# Reading a Binder Surface on a Bacillaceae N-acetyltransferase

The surface covered here is a broad, mixed patch of an N-acetyltransferase from Bacillaceae. Greasy and aromatic side chains form its hollows, a strand-rich region carries a run of lysines, and loops and short helical stretches frame the rest. Enzymes of this kind transfer an acetyl group from acetyl-CoA to another molecule. The binder is a small protein of three helices joined by loops, and it is examined one design at a time, each compared with the incumbent, the design that currently leads. Every structure and every effect on binding below is computed from models, and none has been tested at the bench.

Target sequence: MNINYYFSRFLAKKPDSPTYESLAALQNKHMLHVPFENLDVLSQTPIIIDLERIFQKVIVNLRGGFCYELNGLFGWLLKESGYEVSYVSATVKKPDGTWTIEGSHATNLVMVENQSYIVDVGFGDSVRKPMPLNGEVVRDVSGSYRMTNVAEHMYDLQRWEDDVWKTLYRVSTLPKKLTDFTPMCEFNQTSADSPFVHKRLVTIATPIGRITLSGETLTVTDGEKKTKRNVSEEEIPDILQNHFYIIKGFY

Starting binder sequence: DDDYDEFLKWYAGDDDDDDDDDDDDLSDDDQAFFDRVLNEQRQNRREHFAELYEFAKEQGLSEIAEALQ

Computed backbone of the complex, before any changes:
């Protein structure tokens, strides 16, 4: 795995040293250039949590991927760049207030300059900056966020929505190996109880908002304005190539 | 199942769609907004592709370099 291919993939520079500023720049650029997508799930192409396979898919074949793939590969990049990183497990909270199955998400815990951060490039629409565990509110194009300690080793990522703090996911700070995520990655790509097996989802951050292809609906967000259009199946390959960098023939 | 569809919309940031207006004819302002954001993204993708093309060509990734033309 050539790390210079990875930096080139999302138009980033290898950092001179593992600073907070470089970490934030890497996360932001990664989210602007590498989409979340479930196309392999829909084509019943197995997603295997193996860094060489993920690197071939995402970096060489210019694909996006699942949270396990994107955060797994990004955690490797950060480790190779000199950051102190561990993989951590999280459980997504649905908008109706119920929890998904435990371990439904994987992300990165990064120690920088004596502070701990959740650094996530693999959740759909979420914060684009490192999230400090100290509870400081972080604001970006996608909203206002905070981490809230809810128990020993347990923190909630929350977003300000409808005048309340809503939990997106609860993360355990206990370190995991990448292979520990294999059972839940298998669940999320094969089980009828997983939302990701039922419908095409491709989403990417833009500097001013987000573009999402969900089934046959293309949604464009710029700040607070959101506009949707239905698209035909014949348009999908051009949409994937022109707006998501997903090239016809590579999926 | 509607529950899975609503989760995916929420997950990807498009959960504000209680707009029952399914007509394909956007207002002029909404069409201009849609086109502007998509065109800016297309331009960003073209610049990204151009840098990747030069890198792929230098590294001998001929299948990818051909696809990026």
């Amino acid at each position: 795995m050539n790390i210079n291919y990875y930096f080139s993939r999302f138009l980033a520079k290898k950092p001179d040293s593992p600073t907070y500023e470089s970490l934030a720049a890497l996360q932001n650029k990664h989210m602007l250039h590498v989409p979340f997508e479930n196309l392999d799930v829909l084509s019943q192409t197995p997603i295997i949590i193996d860094l060489e396979r993920i690197f071939q898919k995402v970096i060489v074949n210019l694909r996006g991927g699942f949270c396990y793939e994107l955060n797994g590969l990004f955690g490797w990049l950060l480790k190779e760049s000199g950051y102190e990183v561990s993989y951590v497990s999280a459980t997504v909270k649905k908008p109706d207030g119920t929890w998904t199955i435990e371990g439904s998400h994987a992300t990165n815990l990064v120690m920088v300059e004596n502070q701990s951060y959740i650094v996530d490039v693999g959740f759909g629409d979420s914060v684009r900056k490192p999230m400090p565990l100290n509870g400081e509110v972080v604001r970006d194009v996608s909203g206002s966020y905070r981490m809230t300690n809810v128990a020993e080793h347990m923190y909630d990522l929350q977003r300000w929505e409808d005048d309340v703090w809503k939990t997106l996911y609860r993360v355990s700070t206990l370190p995991k190996k990448l292979t520990d995520f294999t059972p839940m990655c298998e669940f999320n790509q094969t089980s009828a109880d997983s939302p990701f097996v039922h419908k095409r989802l491709v989403t990417i951050a833009t500097p001013i908002g987000r573009i999402t292809l969900s089934g046959e609906t293309l949604t464009v967000t710029d700040g607070e304005k959101k506009t949707k259009r239905n698209v035909s199946e014949e348009e999908i390959p051009d949409i994937l190539q022109n707006h998501f960098y997903i090239i016809k023939g590579f999926y | 199942d509607d529950d899975y569809d609503e989760f995916l919309k929420w997950y990807a940031g498009d959960d504000d769609d209680d707009d029952d207006d399914d007509d394909d004819d956007l207002s002029d302002d909404d069409q201009a907004f849609f086109d502007r954001v998509l065109n800016e993204q297309r331009q960003n993708r073209r610049e990204h592709f151009a840098e990747l093309y030069e890198f792929a060509k230098e590294q001998g990734l001929s299948e990818i370099a051909e696809a990026l033309q």

On the target, F36, F123 and F196 help form an aromatic region that faces the binder's helix 1. The strands holding L218, V220 and T227 face helix 2, with K225, K226 and K228 close by. Further along, N242, Y245 and I247 meet the far part of helix 2 and, with L62 and F250, the neighborhood of helix 3.

## 1. D14A

D14 lies in the binder's loop just after helix 1. Hypothetically, would D14A make this binder worse at binding the target or better?

Better, according to the prediction, so A14 is carried forward. In the starting design, D14 forms a salt bridge with the target's K228 and a hydrogen bond with T219. Alanine gives up both, but its backbone keeps a hydrogen bond to K228, and its small side chain rests against T212 and T219. The contacts alone don't explain why losing a salt bridge should help.

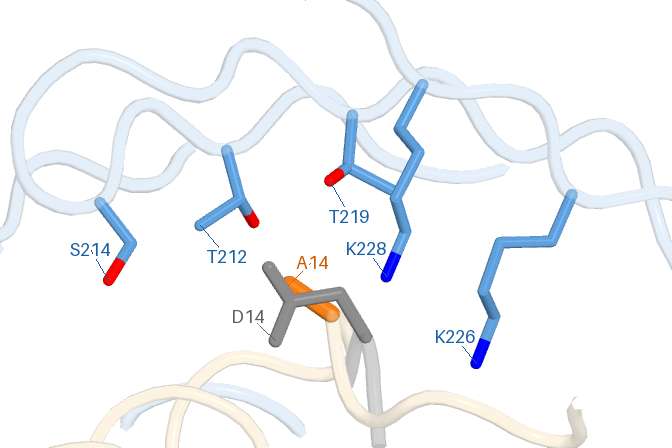
Close-up of D14A, with the old side chain in gray, the new one in orange, and the target's T212, S214, T219, K226 and K228 in blue. These views use one predicted model apiece and draw its polar contacts as dashes; the text counts only contacts that most of the models share.

## 2. L8Y with L68M

L8 is in helix 1 and L68 is near the end of helix 3. Is binding lost with L8Y and L68M together?

Yes, binding is predicted to decline, and the incumbent stays. L8 nestles against the target's P195, F196 and L201. Y8 keeps those neighbors, adds K199, and its side chain gains hydrogen bonds to the backbone of P195, H198 and K199. At the other site, L68 touches L62 and I247, while M68 keeps only L62. The new hydrogen bonds evidently don't rescue the design, but the pairing leaves open which replacement does the harm.

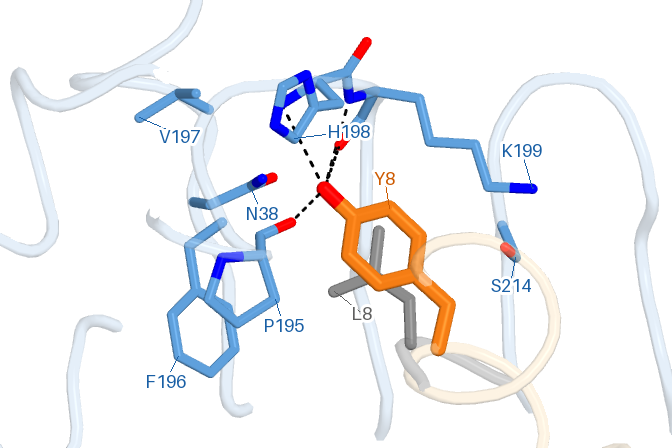
Close-up of L8Y beside the target's N38, P195, F196, V197, H198, K199 and S214.

## 3. L68F

The same helix 3 position now changes by itself. What does L68F do to binding?

It weakens binding, by prediction, and L68 remains in the incumbent. Phenylalanine still meets the target's L62 but loses I247, the same contact that methionine loses. Elsewhere, the binder's Q41 loses its hydrogen bond to Y245. A likely reason is that the larger, rigid ring fits this greasy spot less well than leucine does.

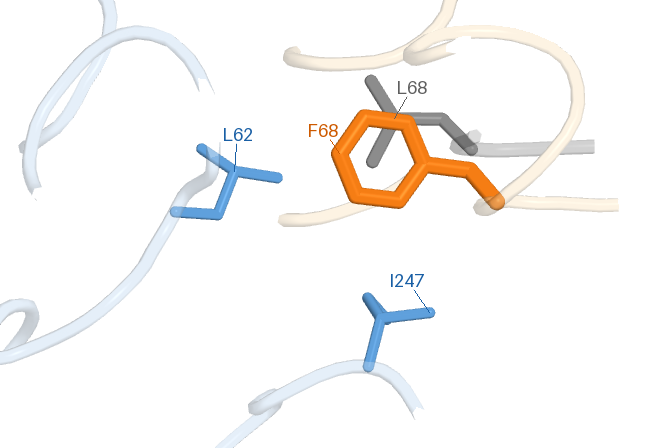
Close-up of L68F beside the target's L62 and I247.

## 4. F7L with E51R

F7 sits in helix 1 and E51 in helix 2. Hypothetically, would F7L and E51R make this binder worse at binding the target or better?

Worse, the models suggest, so neither replacement is kept. F7 lies against the target's V92, K94, P195 and F196, whereas L7 reaches only K94 and P195. R51 touches L11 just as E51 does. The binder's D15 also loses a salt bridge with K226. The smaller, non-aromatic leucine may fill its site less fully, though E51R could contribute to the decline.

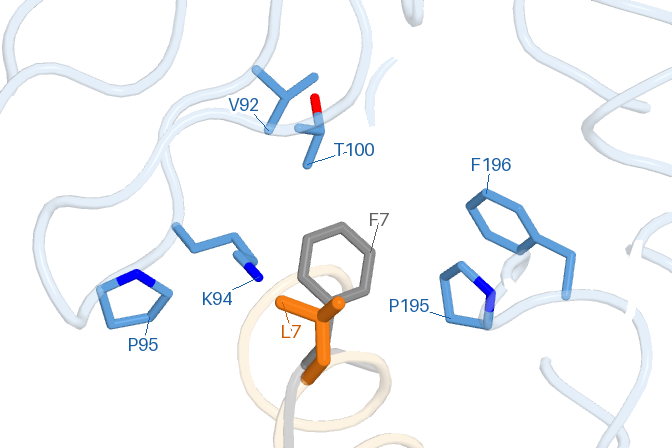
Close-up of F7L beside the target's V92, K94, P95, T100, P195 and F196.

## 5. D5Y with G13W

D5 is in helix 1, and G13 is in the loop that follows it. Is binding lost with D5Y and G13W?

No, it's preserved in the prediction, with no gain to displace the incumbent. D5 forms a salt bridge with the target's K199, and Y5 makes no lasting contact at all. G13 offers only a backbone hydrogen bond to K226. W13 trades this for a hydrogen bond with D125 and a broad surface against D125, T221 and K226. The tryptophan's new contacts may offset what is lost at position 5, but the two effects can't be separated here.

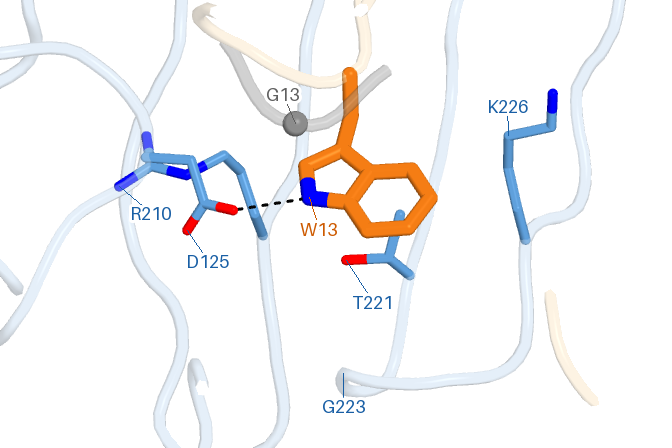
Close-up of G13W beside the target's D125, R210, T221, G223 and K226.

## 6. F7Y with R42Q

F7 returns, this time paired with R42 in helix 2. What do F7Y and R42Q do to binding?

Nothing notable; predicted binding holds steady and the incumbent is unchanged. Y7 still lies against the target's V92, K94 and P195, giving up F196 and picking up T100. R42 has only glancing contact with N242 and H243, while Q42 settles against N242. Tyrosine keeps an aromatic ring at position 7, which may be why most of that site's contacts survive.

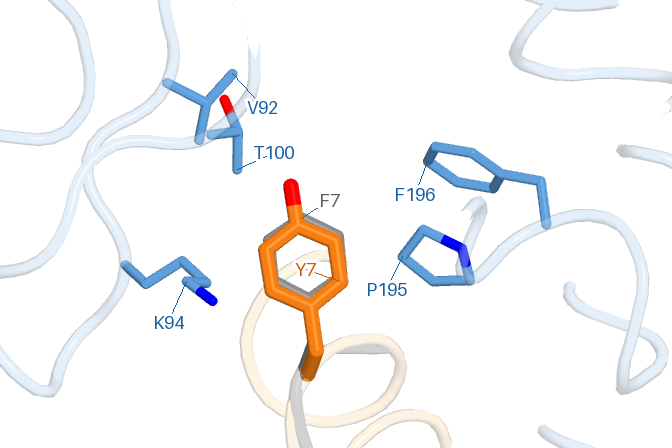
Close-up of F7Y beside the target's V92, K94, T100, P195 and F196.

## 7. F34T

F34 is in helix 2, facing the target's strands. Hypothetically, would F34T make this binder worse at binding the target or better?

Neither better nor worse, as far as the models can tell, and F34 stays in the incumbent. That is surprising from the contacts. F34 spreads over the target's L218, V220, T227, K228 and R229, and T34 replaces all of this with a hydrogen bond to T227. Nearby, the binder's L38 gains contact with L218, and D16 gains a salt bridge with K228. These changes may compensate for the lost ring.

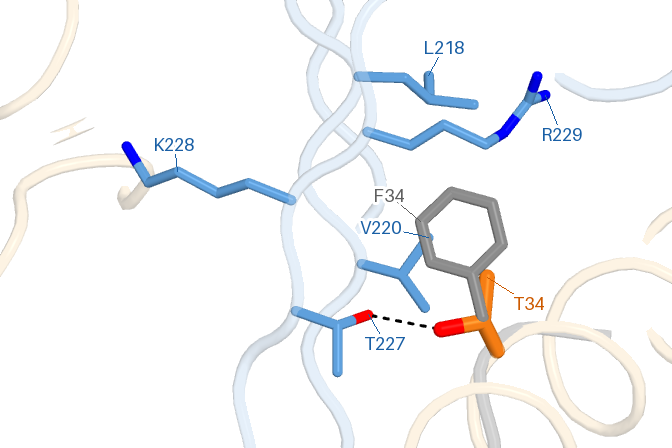
Close-up of F34T beside the target's L218, V220, T227, K228 and R229.

## 8. Y11L with F49L

Y11 lies in helix 1 and F49 in helix 2. Is binding lost with Y11L and F49L?

Yes, the prediction is a decline, and both aromatics remain. Y11 sits among the target's F36, F123, G124, F196 and L201, and its side chain hydrogen-bonds to the backbone of G122 and G124. L11 keeps only F123 and F196 of that group, along with a backbone-to-backbone hydrogen bond to D125. F49 touches Y245 and I247, but L49 has no stable contact. Losing aromatic surface at both sites plausibly hurts, though the shares can't be divided.

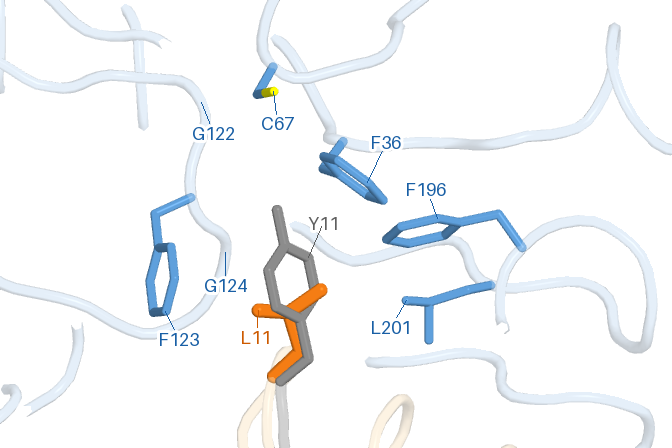
Close-up of Y11L beside the target's F36, C67, G122, F123, G124, F196 and L201.

## 9. R42E with I64Q

R42 is in helix 2, and I64 is at the start of helix 3. What do R42E and I64Q do to binding?

They strengthen it, by prediction, and both join A14 in the incumbent. E42 rests against the target's N242, where R42 makes only slight contact. Q64 keeps I64's contact with V60 and adds a hydrogen bond to N61. The binder's D16 also gains a salt bridge with K228. The polar glutamine may suit its polar neighbor N61, but the gain belongs to the pair, not to either replacement alone.

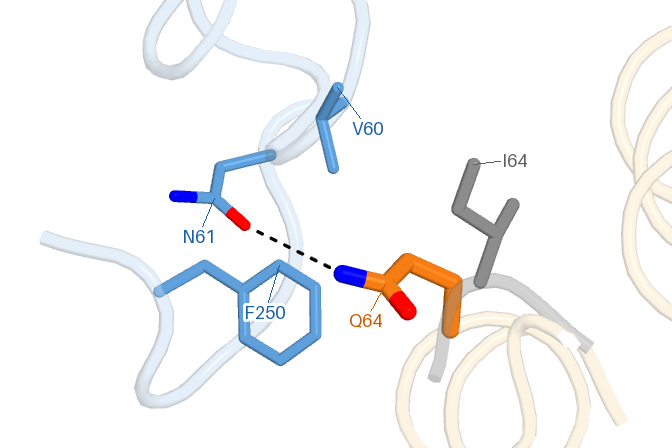
Close-up of I64Q beside the target's V60, N61 and F250.

## 10. Y4F

Y4 is at the start of helix 1. Hypothetically, would Y4F make this binder worse at binding the target or better?

Neither better nor worse, on the computed evidence, so Y4 stays. The side chain of Y4 hydrogen-bonds to the backbone of the target's A192 and D193. F4 cannot, since it lacks the hydroxyl, yet it still rests against D193, S194, P195 and H198. The shared aromatic contact probably matters more here than the hydrogen bonds.

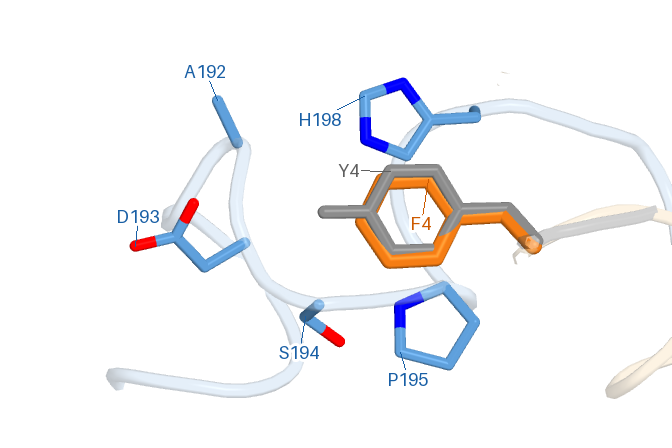
Close-up of Y4F beside the target's A192, D193, S194, P195 and H198.

## 11. F33L

F33 is in helix 2, near F34. Is binding lost with F33L?

No, it's expected to be preserved, and the incumbent keeps F33. Both side chains lie against the target's V220, D222, K225 and T227. The only recorded loss is nearby, where the binder's L26 no longer touches T227. Leucine is smaller but still greasy, which seems to be enough at this position.

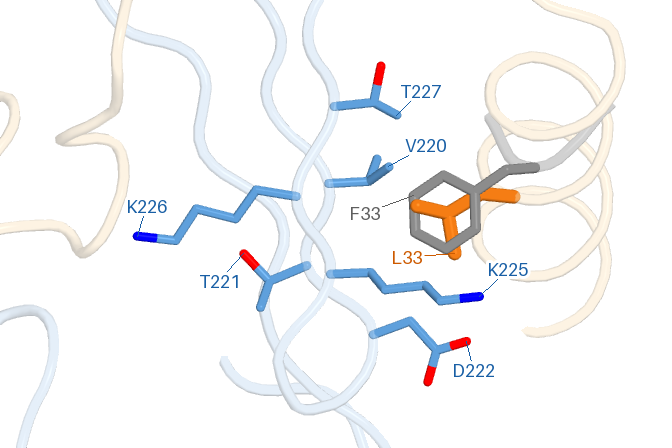
Close-up of F33L beside the target's V220, T221, D222, K225, K226 and T227.

## 12. W10M with R45A

W10 is in helix 1 and R45 in helix 2. What do W10M and R45A do to binding?

Nothing notable; binding is predicted to hold steady, and neither is adopted. W10 covers the target's V92, P95 and F123. M10 keeps P95 and F123, exchanges V92 for L168, and its backbone gains a hydrogen bond to R159. A45 still touches N242 and Y245, as R45 does. Methionine, long and greasy, may replace enough of the tryptophan's surface.

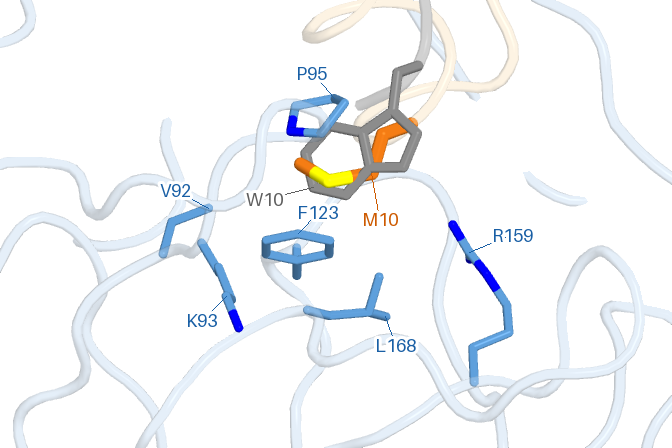
Close-up of W10M beside the target's V92, K93, P95, F123, R159 and L168.

## 13. K9E

K9 is in helix 1. Hypothetically, would K9E make this binder worse at binding the target or better?

Neither better nor worse, the models indicate, so K9 remains. K9 places its positive charge near the target's K228, which is also positive. E9 turns that repulsion into a salt bridge, a change that looks favorable on paper. The contacts don't show why no gain follows, although K228 already has a salt bridge with the binder's D16.

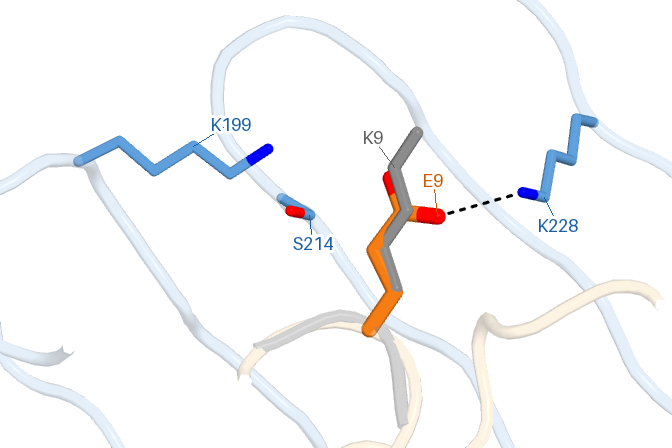
Close-up of K9E beside the target's K199, S214 and K228.

## 14. D16N with E42V

D16 is in the loop after helix 1, and E42 is in helix 2. Is binding lost with D16N and E42V?

Yes, binding is predicted to decline, and the incumbent holds. D16 forms a salt bridge with the target's K228, while the neutral N16 only brushes it. E42 rests against N242, and V42 makes only weak contact there and with H243. Removing a negative charge beside a lysine is a plausible cause, but E42V may share the blame.

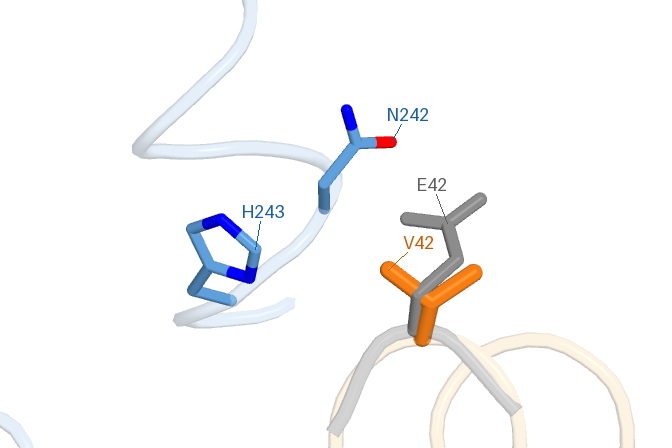
Close-up of E42V beside the target's N242 and H243.

## 15. D23P with N44R

D23 lies in the loop leading to helix 2, and N44 is in helix 2 itself. What do D23P and N44R do to binding?

They strengthen it, by prediction, and both are carried forward. D23 hydrogen-bonds to the target's N230. P23 makes a backbone-to-backbone hydrogen bond with N230 instead and lies against K228, R229 and N230. N44 makes only slight contact with P207 and Y245, while R44 settles against P207. Arginine's longer side chain may explain the firmer contact at position 44, but this pairing doesn't show how much each replacement adds.

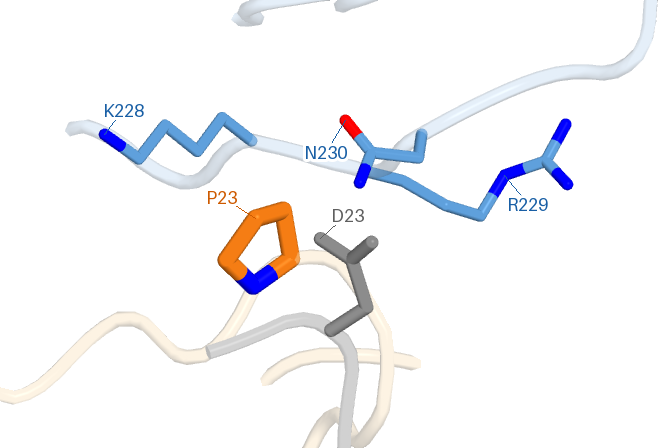
Close-up of D23P beside the target's K228, R229 and N230, with the old binder laid onto the new pose.

## 16. Y11F with D21E

Y11 changes again, now with D21 from the loop before helix 2. Hypothetically, would Y11F and D21E make this binder worse at binding the target or better?

Neither better nor worse, by prediction, and the incumbent is unchanged. F11 keeps the target's F36, F123, G124, F196 and L201 as neighbors, along with the backbone pairing to D125. It loses only the side-chain hydrogen bond to the backbone of G122. D21 has no lasting contact, and E21 comes only loosely near K226, T227 and K228. The ring appears to matter more than the hydroxyl, with some doubt because D21E changes too.

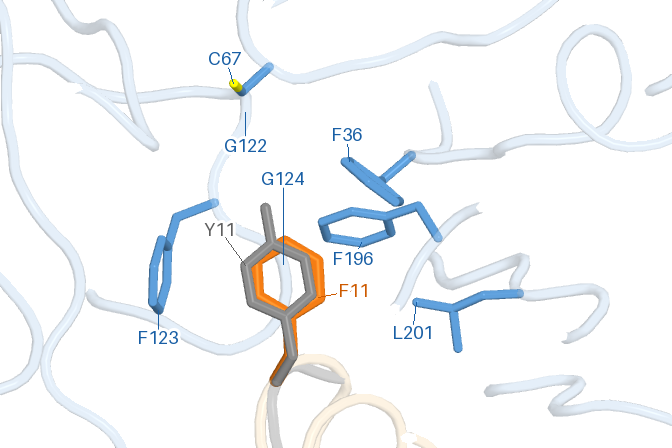
Close-up of Y11F beside the target's F36, C67, G122, F123, G124, F196 and L201.

## 17. R44Q

R44, in helix 2, now changes alone. Is binding lost with R44Q?

Yes, a decline is predicted, and R44 stays. R44 rests against the target's P207. Q44 loses that contact and only grazes Y245, while the binder's Q41 also lets go of Y245. Glutamine is shorter and uncharged, which may leave it unable to hold P207.

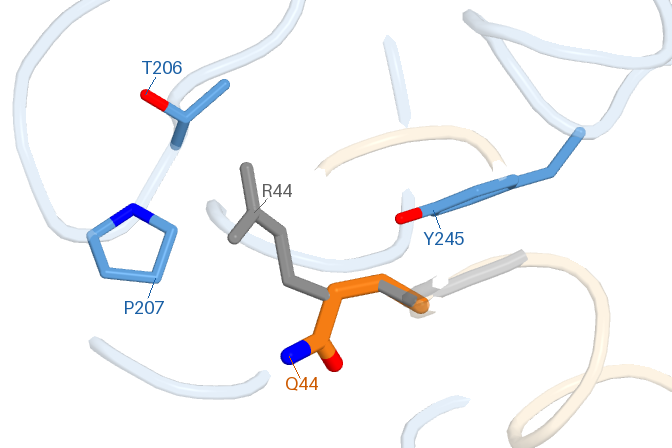
Close-up of R44Q beside the target's T206, P207 and Y245.

## The design that leads

The overall best is the incumbent that carries D14A, R42E, I64Q, D23P and N44R. It is predicted to bind far better than the starting design.

Final binder sequence: DDDYDEFLKWYAGADDDDDDDDPDDLSDDDQAFFDRVLNEQEQRRREHFAELYEFAKEQGLSEQAEALQ

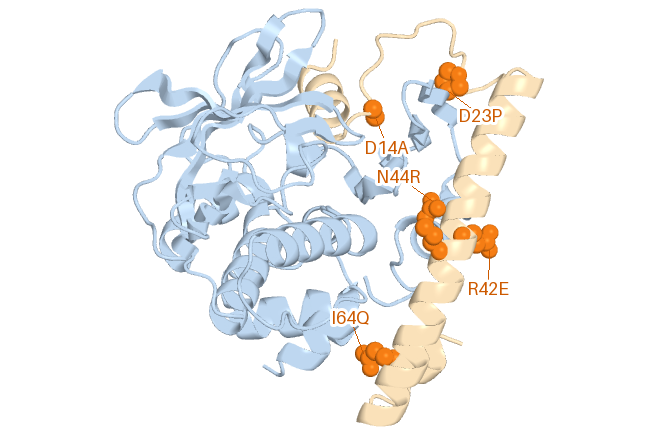
The whole final complex, with the target in pale blue, the binder in pale orange, and the side chains that differ from the start as orange spheres.

## What this target wants from a binder

The predictions favor an aromatic face on helix 1. Position 7 accepts phenylalanine or tyrosine, and position 11 accepts tyrosine or phenylalanine. Leucine appears in a weaker design at each, though always with a second replacement. Position 4 needs its ring more than its hydroxyl. Position 10 seems to tolerate methionine in place of tryptophan.

Helix 2 should bring greasy side chains to the target's strands, but it has some latitude: leucine serves at position 33, and even threonine is tolerated at 34. At position 44, arginine is favored over glutamine, a comparison made with nothing else changed. At position 68 in helix 3, leucine is favored over phenylalanine, and methionine also appears in a weaker design.

Near the target's lysines, acidic residues make sensible partners, but more charge is not automatically better. D14A is favored despite losing a salt bridge, and K9E gains one without benefit. Keeping D16 looks prudent, though its loss is tested only alongside E42V. Proline at 23, glutamate at 42 and glutamine at 64 belong to favored pairs, so their separate worth is unsettled. The hydrogen bond from Q64 to N61 is also absent from the final modeled interface.

What to avoid, then, is trimming the aromatics at 7 and 11, crowding position 68 with a ring, shortening R44, or counting a new hydrogen bond or salt bridge as a gain in itself.